# Side-chain recognition between a minibinder and a helix-turn-helix regulator

The target is a helix-turn-helix transcriptional regulator from Mammaliicoccus.

Target sequence: MTVVIKSRYLKELMFLKGYNLSTLADEVSISISYMSQIINGKRTPSAMLATKLSKVFGVSVEELFTFKEKEESQHVQH

Starting minibinder sequence: PLLLYMMVREHVRRARREEAAEAFGPAAAEEVEQEGEEEEERLTRDMLERISSMSPRKARLFIEWIAQ

This is the structural model for those sequences.
């Protein structure tokens, strides 16, 4: 299962609520660097952090994140 | 029911410690662990409520994300 952030939507919500990178990072108590990585899709947040972000904007987690489900996973490595 | 609660609580505890350590160093991670029981419980309950409001398929995927 892959989790992908909706970066454009998140940036739109930030604009509407008046958050910038620094103030949003402070709101959820993480570093600015980590927040930048999340916003740009370079790092997936924990499920807890995703819940905090959705609460800040009053949306559901599935509104901010796409859950990509693949066909049944099989371990092909030894 | 009890297994899900404990799994979510463990996730919250670990994630709070990791976020504090990354943002403010290991002393902050220690402080969060010792002083954060009420916040830990609140976040755990918040996550469980969100799981209960998701479709069964989305709840399963969210639980997989928690368990990673």
């Amino acid at each position: 299962m892959t989790v992908v952030i909706k970066s454009r939507y998140l940036k739109e919500l930030m604009f509407l609520k008046g958050y910038n990178l620094s103030t949003l990072a402070d709101e959820v108590s993480i570093s600015i660097s980590y927040m930048s990585q999340i916003i740009n899709g370079k790092r997936t947040p924990s499920a807890m952090l995703a819940t905090k972000l959705s609460k800040v904007f009053g949306v559901s987690v599935e509104e901010l994140f796409t859950f990509k489900e693949k066909e049944e996973s099989q371990h092909v490595q030894h | 029911p009890l297994l899900l609660y404990m799994m979510v609580r463990e996730h919250v505890r670990r994630a709070r410690r990791e976020e504090a350590a990354e943002a403010f160093g290991p002393a902050a991670a220690e402080e969060v662990e010792q002083e954060g029981e009420e916040e830990e419980e609140r976040l755990t309950r918040d996550m469980l409520e969100r799981i209960s409001s998701m479709s069964p398929r989305k709840a399963r995927l969210f639980i997989e994300w928690i368990a990673q």

All structures are computed, and each effect reflects a prediction model's assessment of the interface rather than a measurement.

## Binder contacts around target Ala47 and Met1

The first mutant combines Glu22→Asp and Trp65→Arg in the starting binder, which serves as the reference until a mutant improves on it. Glu22, on helix 1, forms a salt bridge with target Arg43. Trp65, on helix 3, lies against target Val3, Thr44 through Ala47, Ala50, Phe65 and Phe67, and hydrogen-bonds to the backbone of Pro45.

Predicted affinity is far lower, and the mutant cannot be placed reliably on the target. Exchanging a broad aromatic ring for a charge in largely nonpolar surroundings is the likelier cause, although the shorter acid at position 22 may contribute.

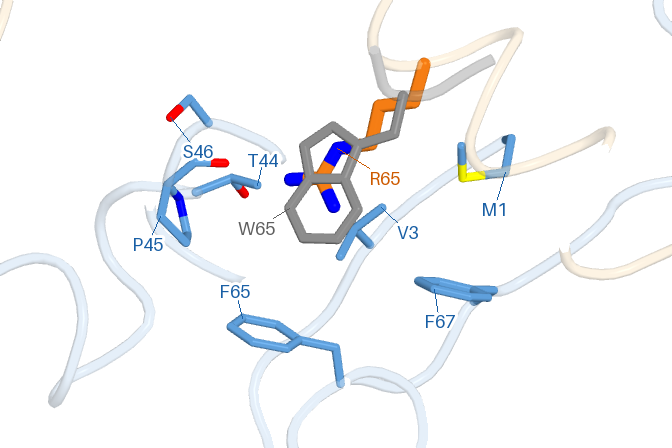
Trp65→Arg is overlaid on the reference pose, with the old side chain gray, the new one orange, and target residues, including Val3, Pro45 and Phe67, blue. In every panel, a dashed line is a polar contact in that particular model; the text follows the consensus of the predictions, so the two can differ.

Ala15→Arg and Met47→Gln alter helices 1 and 2 together. Binder Ala15 touches target Met48, while binder Met47 rests on target Ala47, Met48 and Thr51. The pair is predicted to diminish binding sharply, and no dependable complex emerges. Both substitutions bring polar groups to a hydrophobic contact, so either could be responsible.

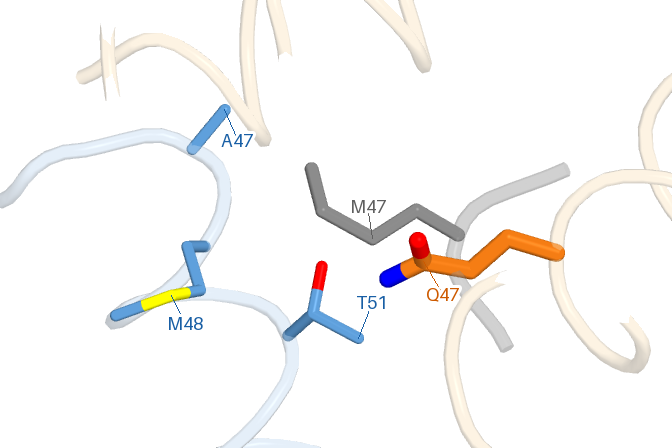
Met47→Gln is overlaid on the reference pose beside target Ala47, Met48 and Thr51.

Glu64→Ala shortens a helix 3 residue that only grazes target Met1. Predicted affinity is essentially unchanged. Alanine makes the same marginal contact, suggesting that the carboxylate adds little.

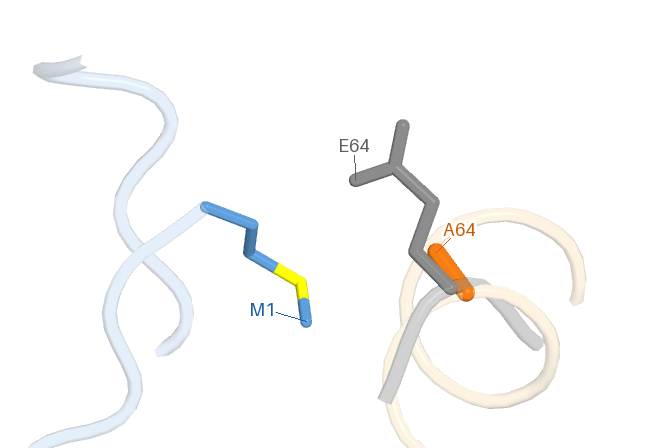
Glu64→Ala appears with target Met1.

His11→Asn changes a helix 1 residue that sits against target Ala47 and Met48 and hydrogen-bonds to the Met48 backbone. Predicted affinity is lower. Asparagine scarcely reaches either residue, and the hydrogen bond is gone. Its amide can form such bonds in principle, but here it apparently lacks the reach and packing surface of the imidazole ring.

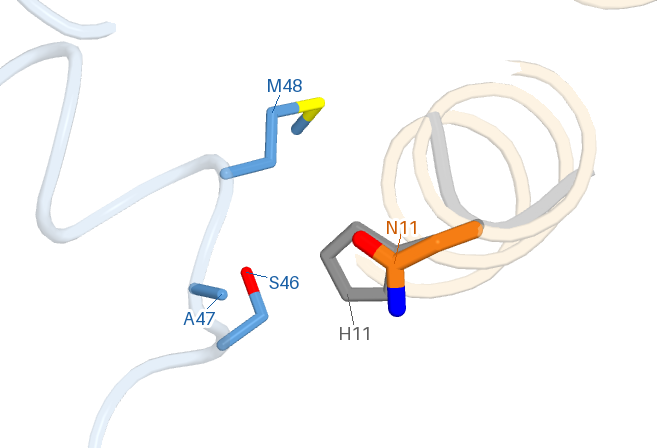
His11→Asn is shown beside target Ser46, Ala47 and Met48.

## Helix 2 and the middle of helix 3

Glu33→Gln removes a charge from a helix 2 position with no persistent target contact. Predicted binding stays about level. Glutamine also remains out of contact, and although binder Arg50 now meets target Lys55 and binder Glu64 meets target Met1, these distant adjustments bring no evident benefit.

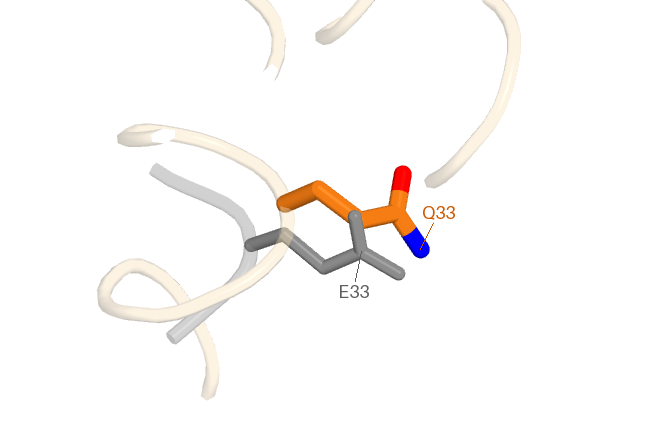
Glu33→Gln is shown with no target residue near enough to draw.

In Arg60→Ser, the original helix 3 side chain just brushes target Glu69. The mutant matches the reference in predicted affinity. Serine has no lasting contact with the target, so the loose approach of opposite charges was probably worth little.

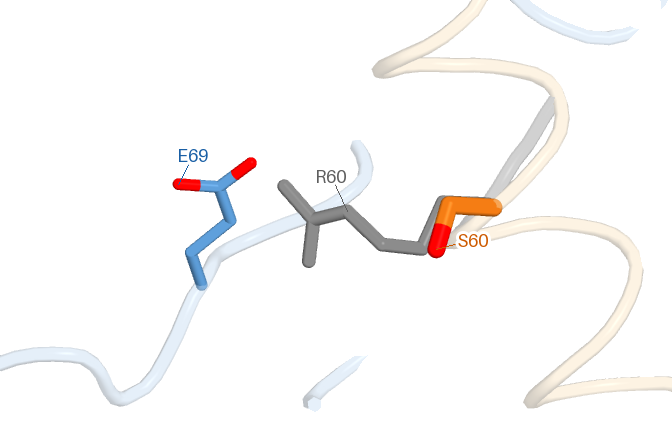
Arg60→Ser appears with target Glu69.

Leu61→Asp places an acid where the binder's leucine leans on target Phe67 and Glu69. There is no appreciable change in predicted binding. Aspartate keeps the Phe67 contact while bringing its negative charge close to that of Glu69. Solvent screening or movement of the target loop carrying Glu69 may soften the repulsion.

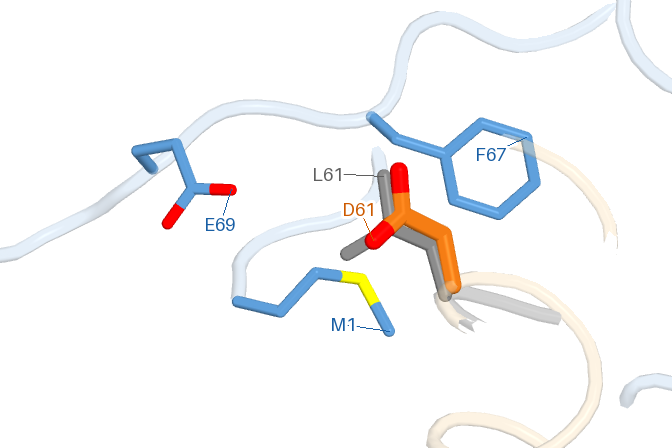
Leu61→Asp is drawn with target Met1, Phe67 and Glu69.

One position along the binder, Phe62→Lys replaces a ring that contacts target Ala47 and Val61. Predicted affinity falls steeply, leaving no well-defined binding arrangement. These nonpolar partners cannot compensate a lysine for losing its surrounding water, which plausibly explains why a charge is so much more costly here than at binder position 61.

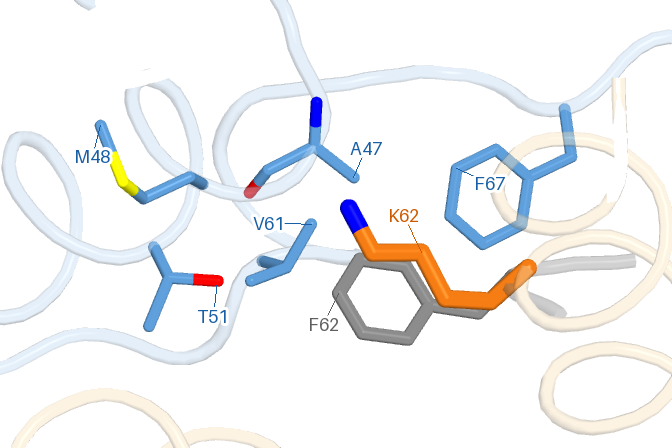
Phe62→Lys is overlaid on the reference pose near target Ala47, Val61 and Phe67.

## Along helices 1 and 2

Glu19→Thr shortens a helix 1 residue that touches target Ile30 and Leu49 and forms a salt bridge with Lys52. Modelled affinity holds steady. Threonine retains only the Ile30 contact, and binder Arg50 also loses its hydrogen bond to target Ser54. The salt bridge seems dispensable, perhaps because water solvates the separated charges nearly as well as they stabilize each other.

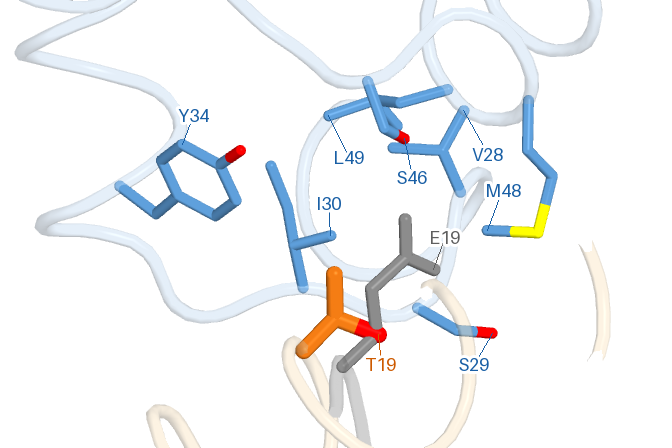
Glu19→Thr is shown among target residues including Ile30, Tyr34 and Leu49.

Pro26→Ala affects a helix 2 residue that does not regularly touch the target. The predicted effect on binding is negligible. Alanine makes no steady contact either, though binder Arg50 gains one with target Lys55. The interface does not appear to depend on proline's backbone constraint.

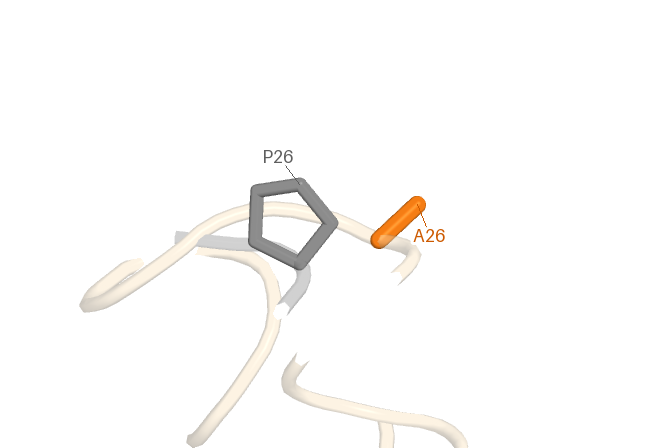
Pro26→Ala is shown with no target residue within drawing distance.

The next mutant pairs His11→Tyr with Arg42→Trp. Binder His11 engages target Ala47 and Met48, whereas Arg42 on helix 2 has no consistent partner. Together they are predicted to diminish binding greatly.

Tyr11 still packs against both target residues and hydrogen-bonds to their backbones, and Trp42 reaches target Lys55. However, binder Val12 leaves target Met48, binder Glu19 leaves target Ile30 while gaining Met48, and binder Arg50 loses its bond to target Ser54. The larger rings may shift the fit of the helices, but neither can be singled out.

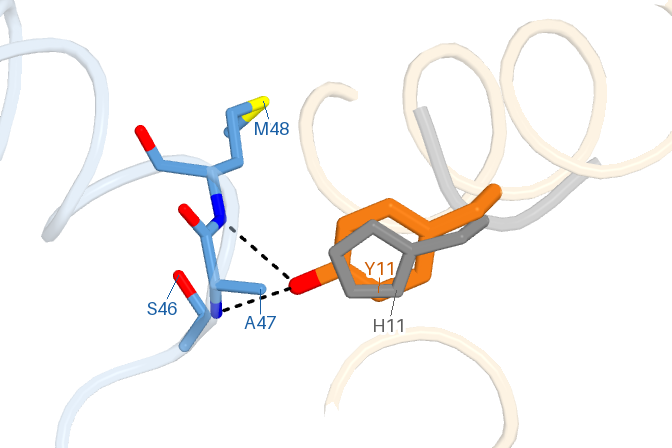
His11→Tyr appears beside target Ser46, Ala47 and Met48.

## Facing the target surface from Pro45 to Lys52

Trp65→Met and Ile66→Val change neighbours on helix 3. The tryptophan spans the target surface formed by Val3, Thr44 through Ala47, Ala50, Phe65 and Phe67, while the isoleucine only skims target Ala47. Predicted affinity is much lower, with no trustworthy docking geometry. Methionine is hydrophobic but lacks both the flat ring and its hydrogen-bond donor. Hydrophobicity alone may therefore be insufficient at position 65, though a contribution from Val66 is not excluded.

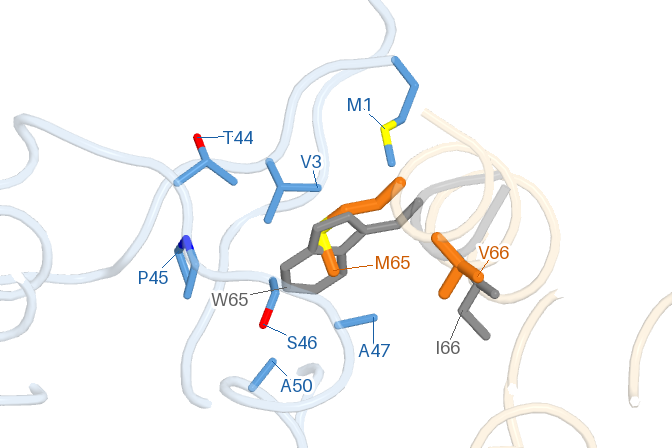
Trp65→Met and Ile66→Val are drawn with target residues including Val3, Pro45 and Ala47.

Arg16→Asn accompanies Phe62→Ile in another mutant. Binder Arg16 lies along target Met48, and binder Phe62 contacts target Ala47 and Val61. A large loss of affinity is predicted, and the binder's position becomes uncertain. Branched isoleucine may fail to fill the ring's space, and asparagine offers Met48 less aliphatic surface than arginine. The two effects cannot be separated.

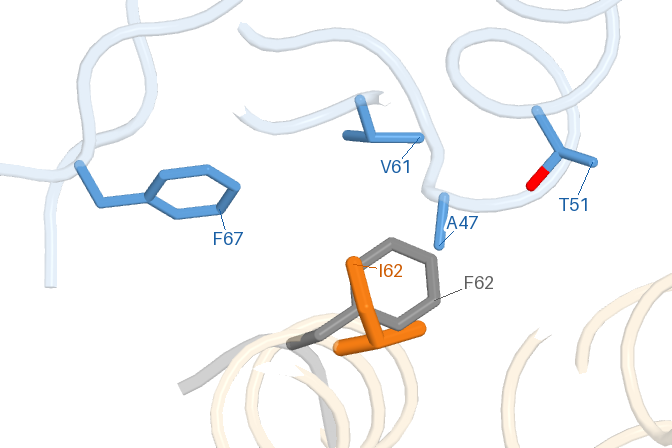
Phe62→Ile is shown with target Ala47, Thr51, Val61 and Phe67.

Ala15→Tyr enlarges the helix 1 side chain whose methyl group meets target Met48. This single substitution is predicted to diminish binding severely. Tyrosine contacts target Met48, Leu49 and Lys52 and hydrogen-bonds to the lysine, but binder Val12 and Arg16 lose Met48, and binder Glu19 loses target Ile30. The ring probably props helix 1 away from the target. A need for a small residue would also fit the earlier mutant containing Arg15.

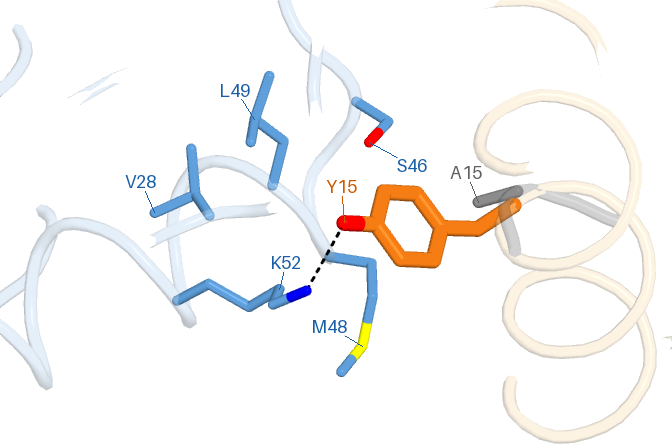
Ala15→Tyr appears among target residues including Met48, Leu49 and Lys52.

## The end of helix 2 and the length of helix 3

Arg50→Phe replaces a helix 2 residue that touches target Thr51 and hydrogen-bonds to Ser54. Predicted affinity is higher, and this mutant replaces the starting design as the reference. The ring covers target Thr51, Ser54, Lys55, Ser60 and Val61, while binder Met54 gains contact with target Phe67. Broader packing seems to outweigh the lost hydrogen bond, and here an aromatic ring fits without displacing neighbouring contacts.

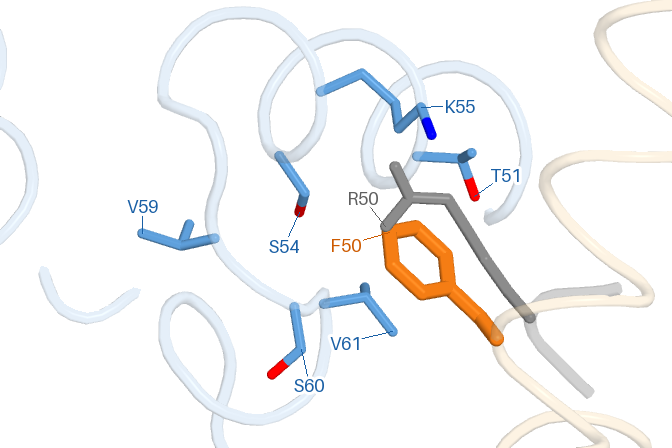
Arg50→Phe is drawn with target residues including Thr51, Ser54, Lys55 and Val61.

With Phe50 carried forward, Glu64→Gly and Trp65→Lys are introduced together. Binder Glu64 lightly touches target Met1. In this reference Trp65 also reaches Met1, alongside its broad contacts around target Val3, Pro45 and Phe67. Predicted affinity is far lower.

Lysine preserves the hydrogen bond to the Pro45 backbone but packs only against target Val3 and Ser46, and glycine has no steady contact. Helix 1 also changes partners, with binder Glu19 trading target Leu49 for Tyr34 and Ser46. The hydrogen bond apparently cannot stand in for the ring, although glycine may also destabilize helix 3.

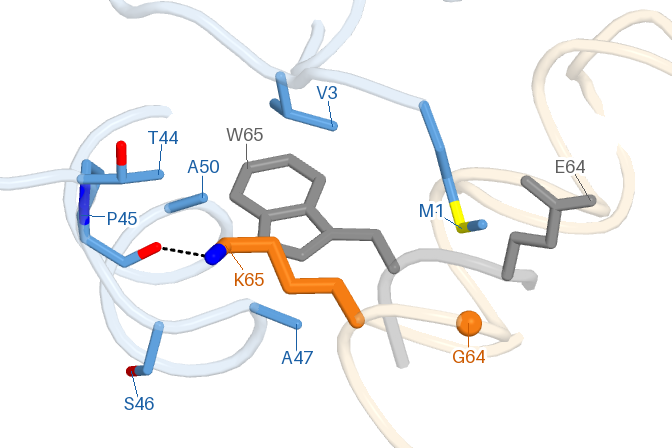
Trp65→Lys and Glu64→Gly are shown near target Met1, Val3, Pro45 and Ser46.

Lys58→Thr alters a helix 3 residue that formed a salt bridge with target Glu62 in the starting design, but makes only glancing contact with Glu62 and Phe67 in the reference. The substitution is predicted to boost binding and joins Phe50 in the new reference.

Threonine both packs against and hydrogen-bonds to target Glu62, and binder Met54 gains target Val61. Some contacts lapse, including that of binder Phe50 with target Lys55. A short hydroxyl-bearing side chain may engage the acid at less entropic cost than a flexible lysine.

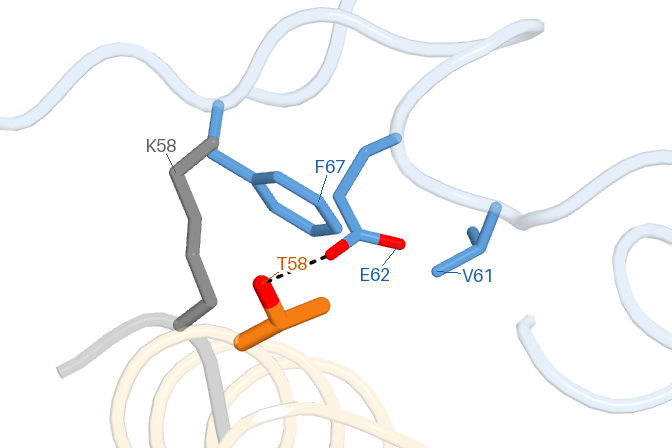
Lys58→Thr appears with target Val61, Glu62 and Phe67.

Ile66→Ala trims a helix 3 residue that is only just in reach of target Ala47. Predicted affinity is about the same, and the reference keeps its isoleucine. Alanine is equally peripheral, while binder Trp65 regains the hydrogen bond to the target Pro45 backbone that had lapsed in the reference. This tolerance suggests that the earlier Trp65→Met and Ile66→Val pair suffered mainly from losing tryptophan.

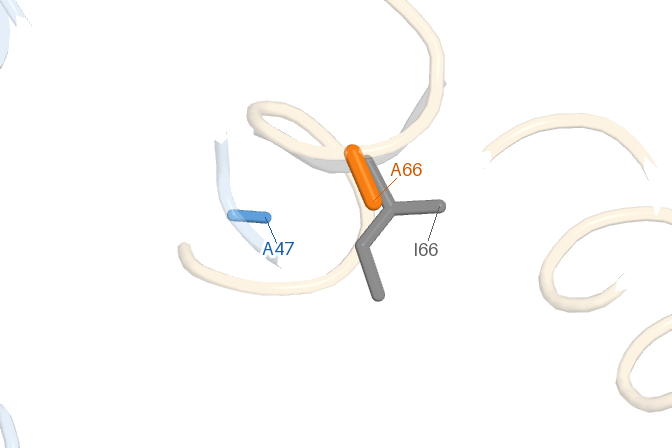
Ile66→Ala is shown beside target Ala47.

Phe50→Gln is combined with Glu64→Tyr. In the reference, binder Phe50 rests on target Thr51, Ser54 and Val61, and binder Glu64 hardly meets target Met1. Predicted affinity is higher, and both substitutions are kept.

Glutamine packs against target Val61 and hydrogen-bonds to its backbone, while tyrosine settles on Met1. On helix 1, Glu19 gains target Met48 and Leu49, and Ala23 gains target Ile30. A directed hydrogen bond may compensate for the lost ring, and aromatic groups pair well with methionine, but the gain cannot be assigned to either substitution alone.

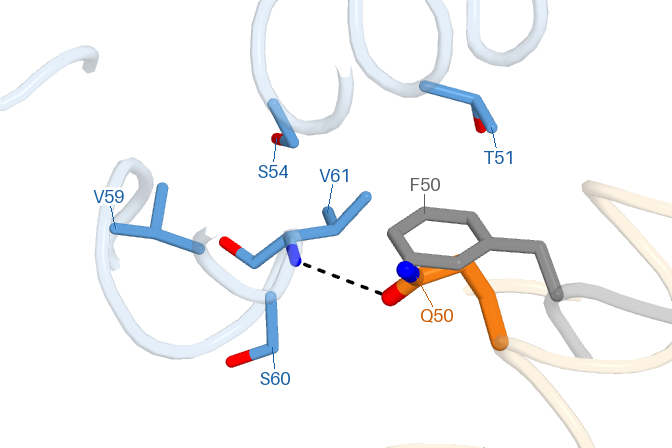
Phe50→Gln is drawn with target residues including Thr51, Ser54 and Val61.

## The interface as a whole

The best design carries Arg50→Gln, Lys58→Thr and Glu64→Tyr. Its predicted affinity is far higher than that of the starting binder, and its interface is modelled with confidence.

Final sequence: PLLLYMMVREHVRRARREEAAEAFGPAAAEEVEQEGEEEEERLTRDMLEQISSMSPRTARLFIYWIAQ

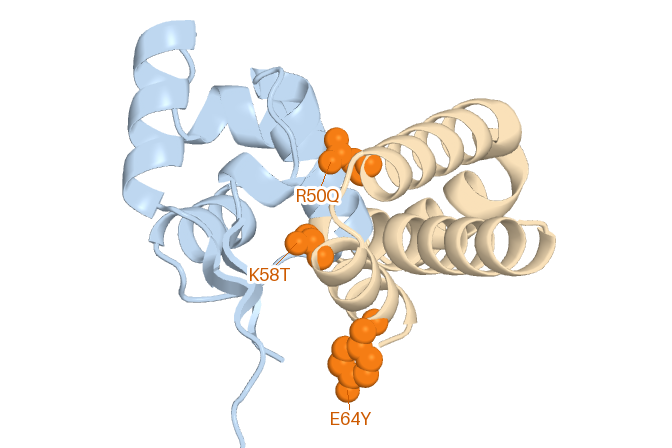
The whole final complex shows the target in pale blue and the binder in pale orange, with side chains that differ from the start as orange spheres.

The predictions favor a binder that keeps two aromatic residues on helix 3: Trp65 against target Val3, Pro45 and Phe67, and Phe62 against target Ala47 and Val61. Every mutant lacking either has much lower predicted affinity, although only Phe62→Lys isolates one of them. Around target Met48, they favor histidine at binder position 11 for packing and a backbone hydrogen bond, and a small residue at 15, with Val12, Arg16 and Met47 completing the contact.

Predicted gains come from the margins of this core. Binder position 50 suits a side chain that reaches target Val61, either phenylalanine or glutamine when accompanied by Tyr64 against target Met1. Position 58 suits a compact hydrogen-bond donor facing target Glu62. Binder positions 19, 26, 33, 60, 61 and 66 tolerate the single substitutions tried.

The predictions disfavor charged or smaller replacements for the two aromatic anchors, a shorter side chain at position 11, and added bulk on helix 1 opposite target Met48, where new contacts can come at the expense of the surrounding fit.